Substitutions in a minibinder against a Pseudomonas cupin domain-containing protein

The target was a cupin domain-containing protein from Pseudomonas, with the sequence: MDLRPSHVHVFPPSRDLPAATSPHRETLLRSGCAWNGSLYLGYPLGQPQLTVQRLSLAAHERLDWQVHPMPSALYVLKGELRLETRDGAQSTRVLEGEAAGCLMNIIHRLIAGAEPVEALLFHAGVEGMPVGLGERGEMPDA

The starting minibinder had the sequence: SMEGEPPEERERREAIVKESAERLLKIADEKKGSFEEIAKLLLELLSLTGEKDMADAVAEVMELEEEEGNSPEVFEKILKIVRKVAKEGLKRRQ

The two are predicted to dock like this:
Amino acid sequence: MDLRPSHVHVFPPSRDLPAATSPHRETLLRSGCAWNGSLYLGYPLGQPQLTVQRLSLAAHERLDWQVHPMPSALYVLKGELRLETRDGAQSTRVLEGEAAGCLMNIIHRLIAGAEPVEALLFHAGVEGMPVGLGERGEMPDA
Amino acid sequence: SMEGEPPEERERREAIVKESAERLLKIADEKKGSFEEIAKLLLELLSLTGEKDMADAVAEVMELEEEEGNSPEVFEKILKIVRKVAKEGLKRRQ
């Protein structure tokens, strides 16, 4: 069984630690690559504008073909997501409690598994640039 | 800082933009290419330039492909947009 690539990294949630520990942090994602191994091109040029979105999908529901022109990440709060490229060549799953580097400039979709999904999406974009371009030609916030 | 970007990084970025625009123009001239390649190259232009007209072009191309997929008429519309964007990308890098 192949291990996950180092750029797609999953840490188990931290257990209770012995008393007297300092503030606790766990790195859930640190990567210059998306989950499929593609290197991020760079941050887009312009005035930074971060976007954090909450995604909710019913079981088996999909967020259909979309693309992000900026580095992005996701974190699964509940359920699990399947991520796949439009050409069908690559796919992965992101389990509850895991983070992943989203694809940049590559068309893909997100599909909820057998249970409803809650996830956070983080986009490192710029003013005036949409965070996603979908089948309807836009992915507006809210 | 007034430099904002090291000259080495600016040259790398500009080279990629030029290469992407040239590739797009070749696709438009030859009328040959996959939608995935076109989208990737347009998004590279958008990402590295941050220009709104390139964002609008990408959105229009993606909408056309979704609506009509494999239609020769839609493909010709996509190539017209691609040609326009490629020419603008090259023009701005004179």

All structures and binding outcomes described here were predicted computationally, and none was measured.

The L43W variant was built from the starting design and was predicted to be the weaker binder. Leu43, in the binder's second helix, had rested against target Val67 and Asn105. With tryptophan there, the binder could not be placed reliably on the target. The indole ring may have been too bulky for this site, and leucine was kept.

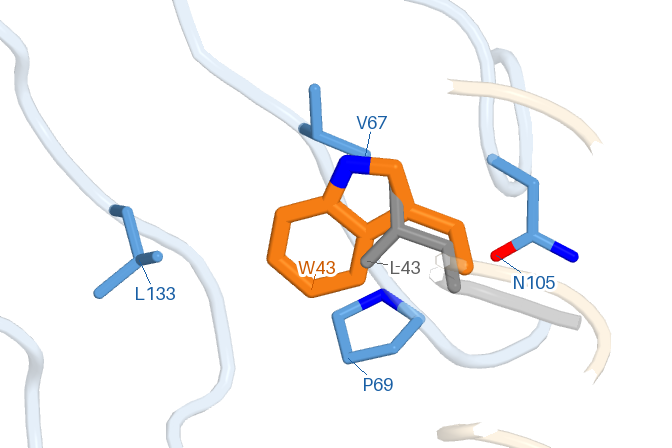
L43W, with the old side chain in gray, the new one in orange and target Val67, Pro69, Asn105 and Leu133 in blue. Throughout, dashed lines are the polar contacts of just the one model drawn; the description keeps to bonds found in a majority of the models.

For L46Y, also in the second helix, predicted binding was greatly improved relative to the starting design. Tyrosine met the same target residues as leucine, Pro69 and Met129, but its flat ring probably covered these nonpolar side chains better. Binder Lys40 also gained contact with target Asn105 and Ile106, while binder Val58 and Met62 lost target Leu133. This variant became the best design so far.

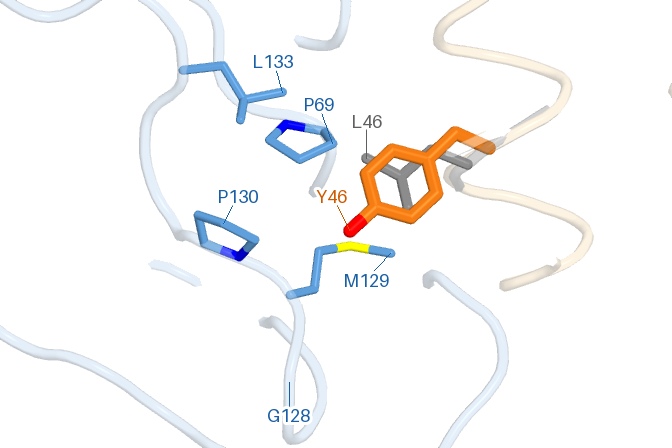
L46Y beside target Pro69, Met129, Pro130 and Leu133.

R13D, compared with the best design so far, was predicted to reduce affinity sharply. Arg13, in the binder's first helix, had only grazed target Tyr43 and Leu45, and the variant gave no dependable bound arrangement. Such light contacts did not explain so large a loss, although the charge reversal may have contributed. Arginine stayed.

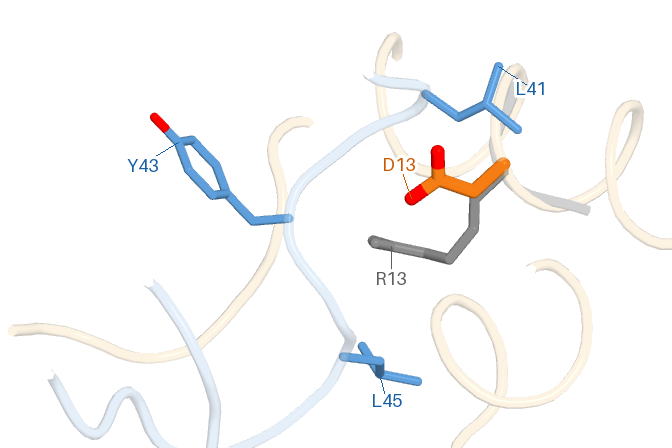
R13D laid onto the earlier design's pose, with target Leu41, Tyr43 and Leu45.

Together, K40E and L43N in the second helix were expected to make the binder hold the target less tightly. Binder Glu40 kept the contacts with target Asn105 and Ile106 and added a hydrogen bond to the Ile107 backbone. Binder Asn43 formed hydrogen bonds with target Asn105 and the His68 backbone. These bonds may not have repaid the cost of burying polar groups where leucine had sat, but neither substitution was tested alone. Both were dropped.

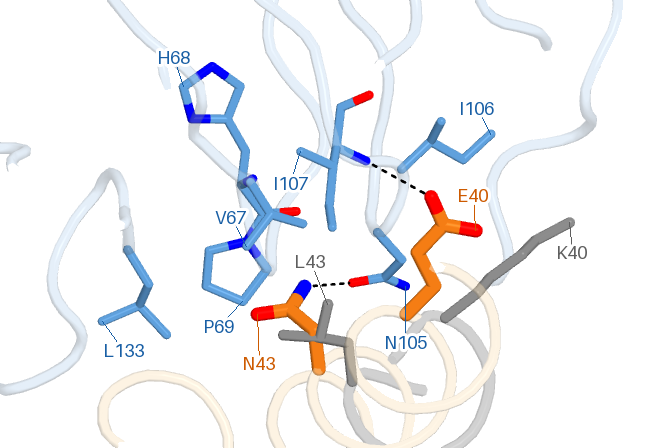
L43N and K40E among target Val67, His68, Pro69, Asn105, Ile106 and Ile107.

The E44D variant was built from the best design so far and was modelled as the stronger binder. Aspartate kept this second-helix position against target Leu41 and added a hydrogen bond to Asn105, suggesting that the shorter side chain placed the same charge more suitably. New hydrogen bonds also joined binder Arg13 and Ser47 to the backbones of target Tyr43 and Pro69, respectively, and the binder's Leu43 backbone to target Asn105. E44D was carried forward.

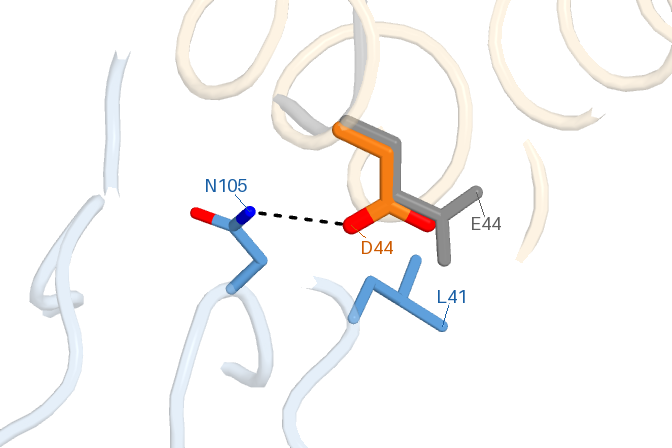
E44D next to target Leu41 and Asn105.

With F35V, computed binding was weakened relative to the best design so far. Phe35, in the binder's second helix, had lain against target Arg86 and Ile107, whereas valine scarcely reached Arg86. The lost ring contact was a plausible cost in this version of the binder, and the substitution was not adopted at this step.

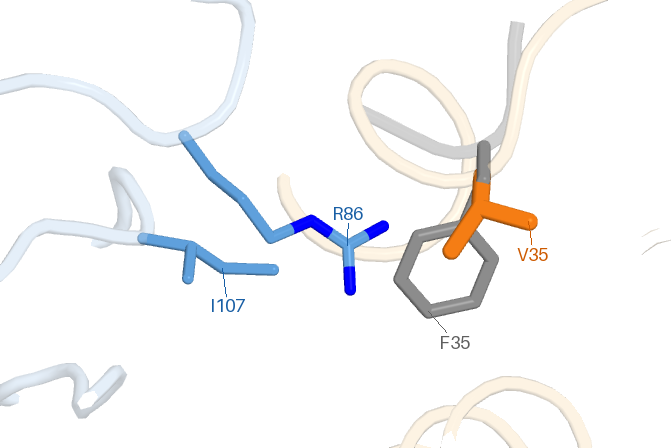
F35V with target Arg86 and Ile107.

E36D, at the neighboring position, was predicted to leave affinity about where it was. Both acidic side chains formed a salt bridge with target Arg86, so the pairing appeared to tolerate the loss of one methylene group. The best design so far did not change.

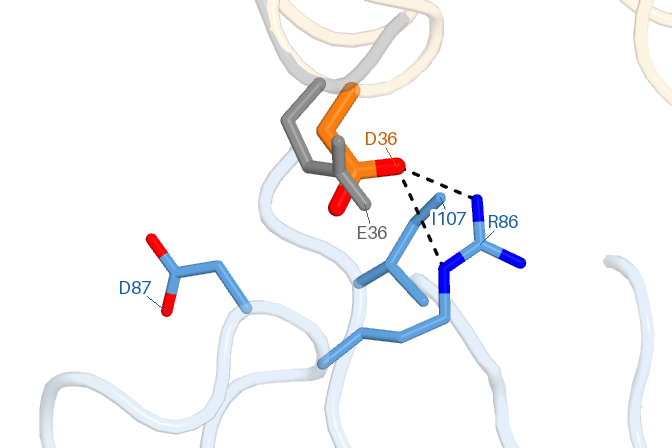
E36D near target Arg86, Asp87 and Ile107.

Combining E36D with A59E was expected to leave the binder holding the target about as tightly as before. Binder Asp36 again paired with target Arg86, and position 59, in the third helix, made no lasting target contact as either alanine or glutamate. Binder Met62 regained target Leu133 without evident benefit. The pair was set aside.

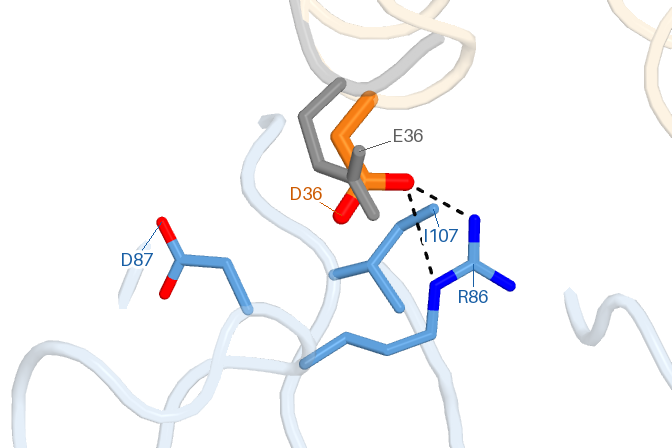
The E36D site of this variant, with target Arg86, Asp87 and Ile107.

The A59E variant was then built on its own from the best design so far, and its predicted binding was neither stronger nor weaker. Neither side chain engaged the target consistently, in agreement with the preceding step, and alanine remained.

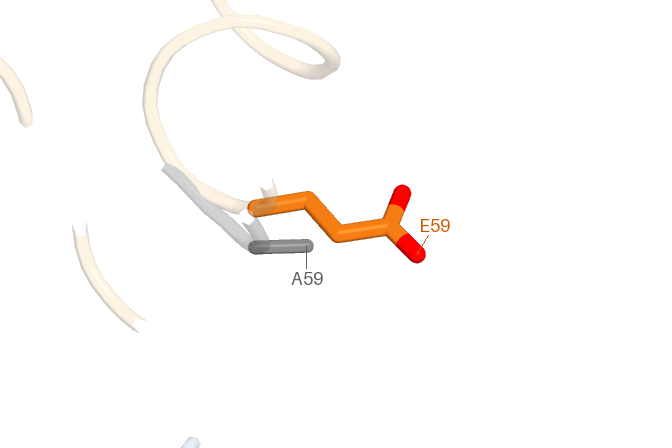
A59E, with no target residue close enough to be drawn.

For K40E with D44Q, predicted binding fell relative to the best design so far. Binder Glu40 touched target Ile106 but no longer Asn105, and binder Gln44 kept target Leu41 but lost the hydrogen bond to Asn105. The bonds that binder Leu43 and Ser47 had gained with E44D also disappeared. A looser network around target Asn105 was the likely cause, though the loss could not be assigned to either substitution. Neither was kept.

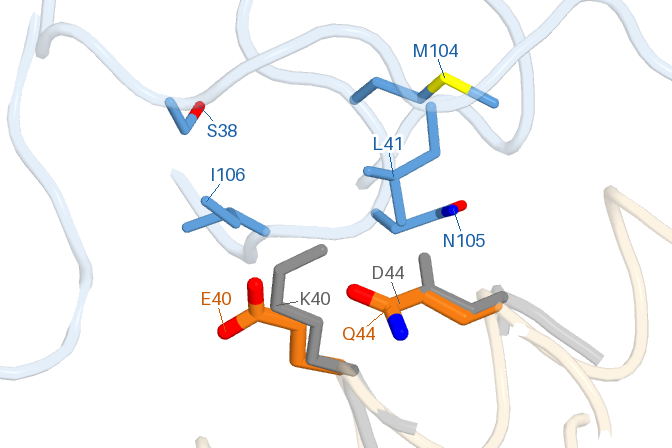
K40E and D44Q beside target Leu41, Met104, Asn105 and Ile106.

F35W with E36S, compared with the best design so far, was predicted to reduce affinity greatly. Despite its size, binder Trp35 only brushed target Arg86, Ile107 and Glu135, while the short, neutral Ser36 gave up the salt bridge to Arg86. The variant thus lost close packing and a charge pair together, and either could have contributed. It was discarded.

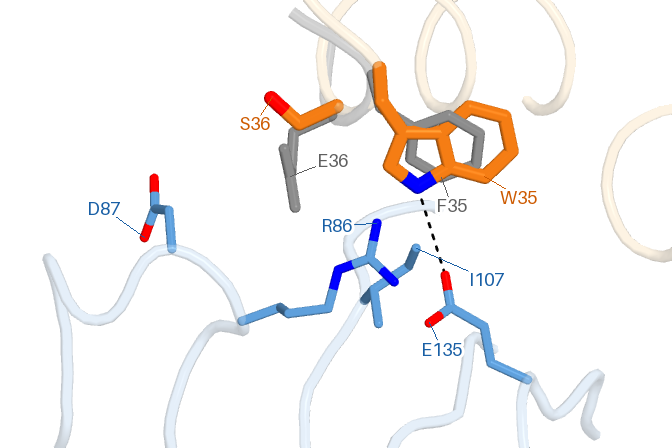
F35W and E36S with target Arg86, Asp87, Ile107 and Glu135.

In combination, E5L, A55L and A59E were expected to make the binder hold the target more tightly. None of the three original residues had made a persistent target contact. Now Leu5, in the binder's N-terminal loop, met target Leu45, while Leu55 and Glu59 in the third helix met target Pro130 and Leu133, respectively. Binder Met62 also returned to Leu133, although a backbone hydrogen bond between binder Ser47 and target Leu45 was lost. Since A59E alone had been neutral, the added nonpolar contact from the leucines was a reasonable explanation, but neither was isolated. All three were carried forward.

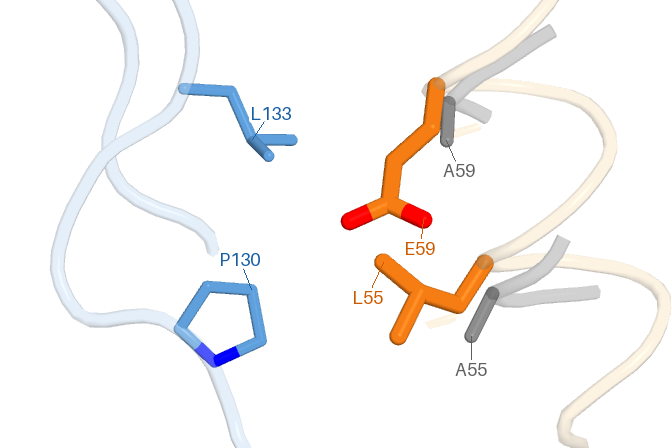
A55L and A59E beside target Pro130 and Leu133.

The variant carrying L43D and Y46L was built from this new design and was predicted to be a much weaker binder. Binder Asp43 retained leucine's contacts but put a charge against the nonpolar target Val67, probably at a cost in lost hydration. Binder Leu46 kept target Met129 but lost Pro69, undoing a substitution that had been strongly favorable. Both changes may have contributed, and both were rejected.

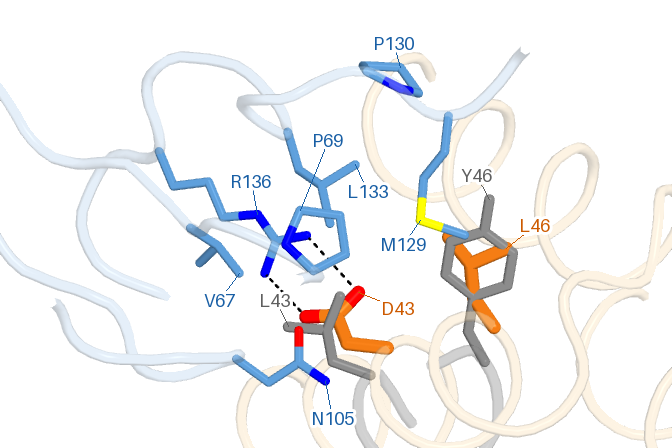
L43D and Y46L among target Val67, Pro69, Asn105 and Met129.

For S47N with E66Q, computed binding was weakened relative to the best design so far. Ser47, in the binder's second helix, had formed hydrogen bonds with target Asn105 and the Pro69 backbone. Asparagine instead bonded to the target's Gly42 backbone and touched Met104, and binder Tyr46 and Leu55 lost their contacts with target prolines. In the third helix, Gln66 removed a like-charge pairing with target Glu135 and bonded to the target backbone from Gly134 to Gly137. Disruption near binder position 47 may have outweighed those gains, but the two effects were not separated. Neither substitution was retained.

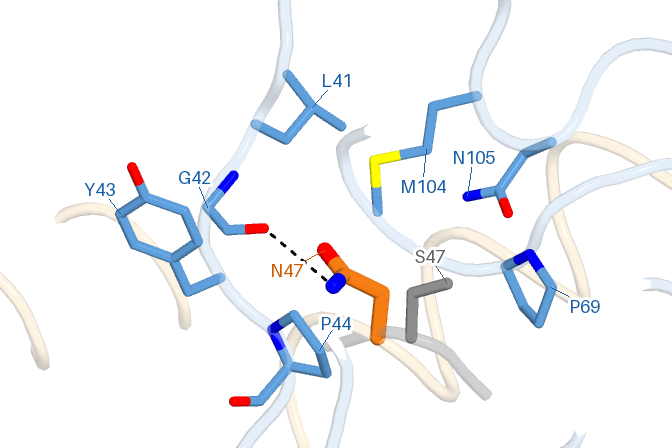
S47N with target Gly42, Pro69, Met104 and Asn105.

F35V with E36D, compared with the best design so far, was predicted to enhance affinity. Binder Val35 again made only glancing contact with target Arg86, while binder Asp36 kept the salt bridge and lay against Arg86 rather than the acidic Asp87. Elsewhere, binder Met2 reached target Leu45, and binder Glu66 formed a salt bridge with target Arg136. On an earlier design F35V had been unfavorable and E36D neutral, so the gain may have depended on their pairing or on the substitutions adopted since. The local contacts did not settle this. Both were carried forward.

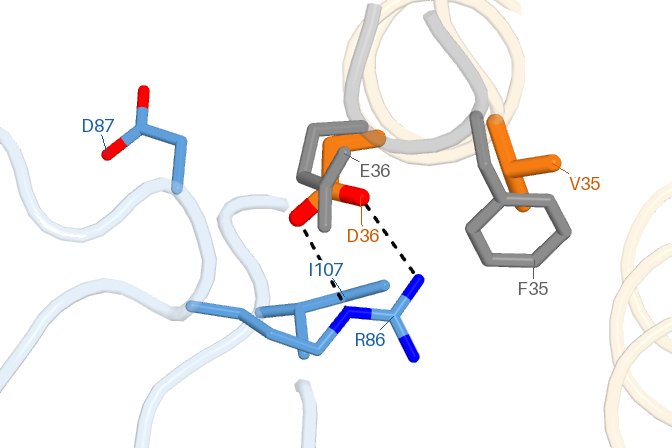
E36D and F35V near target Arg86, Asp87 and Ile107.

K40F was expected to loosen the binder's hold on the target. Phenylalanine touched target Asn105 and Ile106 as lysine had, but binder Ser47 lost its hydrogen bond to the target's Pro69 backbone, and binder Glu66 lost its packing against target Arg136. A rigid ring may have fitted less easily than the flexible, positively charged lysine, which was kept.

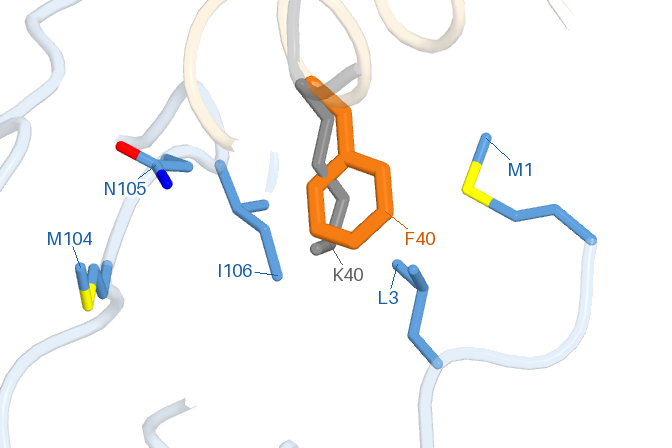
K40F beside target Met104, Asn105 and Ile106.

The D36E variant was built from the best design so far and was modelled as neither stronger nor weaker. Glutamate preserved both the packing and the salt bridge with target Arg86 and also touched Asp87. This again suggested that side-chain length mattered little for an acid here, and binder Asp36 stayed.

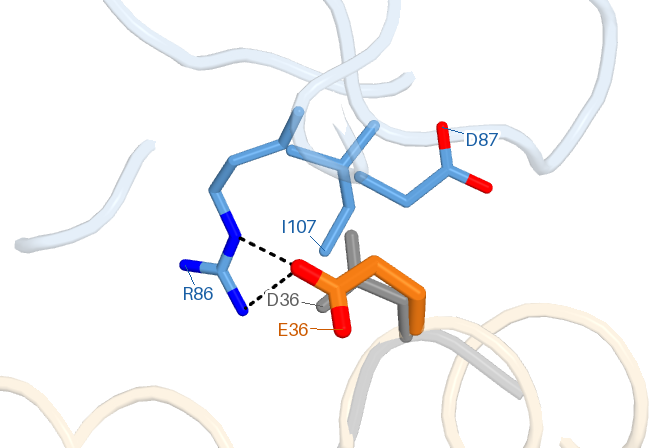
D36E with target Arg86, Asp87 and Ile107.

For M62D, predicted binding declined relative to the best design so far. Met62, in the binder's third helix, had bridged target Val67 and Leu133. Aspartate instead lay against target Arg136 and Gly137 and bonded to the Gly137 backbone, while binder Glu59 and Glu66 lost target Leu133 and Glu135, respectively. The new polar contact apparently did not replace the nonpolar packing, and methionine was retained.

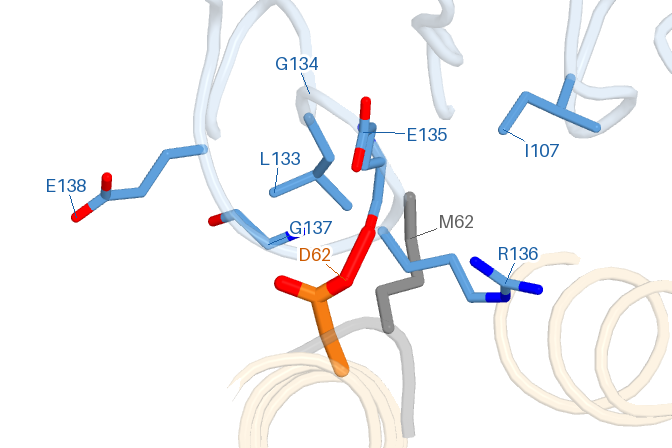
M62D among target Leu133, Glu135, Arg136 and Gly137.

The best design overall carried E5L, F35V, E36D, E44D, L46Y, A55L and A59E, and was predicted to bind far better than the starting design, with a confidently modelled interface. Its sequence was: SMEGLPPEERERREAIVKESAERLLKIADEKKGSVDEIAKLLLDLYSLTGEKDMLDAVEEVMELEEEEGNSPEVFEKILKIVRKVAKEGLKRRQ

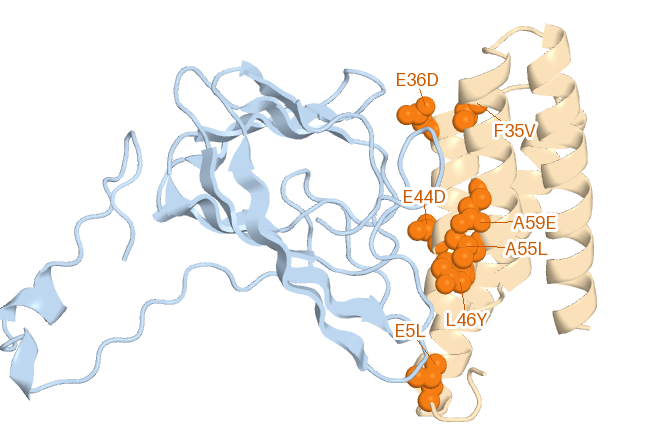
The final complex, with the target in pale blue, the binder in pale orange and side chains that differ from the start as orange spheres.

Overall, the predictions favored a binder that covered nonpolar residues in the target's loops and formed hydrogen bonds around its Asn105. In the binder's second helix, this meant an aromatic Tyr46 against target Pro69 and Met129, a medium-sized nonpolar Leu43 against target Val67, and the short polar Asp44 and Ser47 bonded to target Asn105. They also favored arginine at binder position 13, lysine at 40, methionine at 62 and either acid at 36, opposite target Arg86. Leucines at binder positions 5 and 55, facing target Leu45 and Pro130, were supported only as part of a group, and the preference at position 35 depended on context. The predictions argued against tryptophan at binder position 43, phenylalanine at 40 and aspartate at 13 or 62. On evidence from combined substitutions only, they also disfavored polar residues at 43, glutamate at 40, longer amides at 44 or 47, and tryptophan at 35 together with loss of the acid at 36.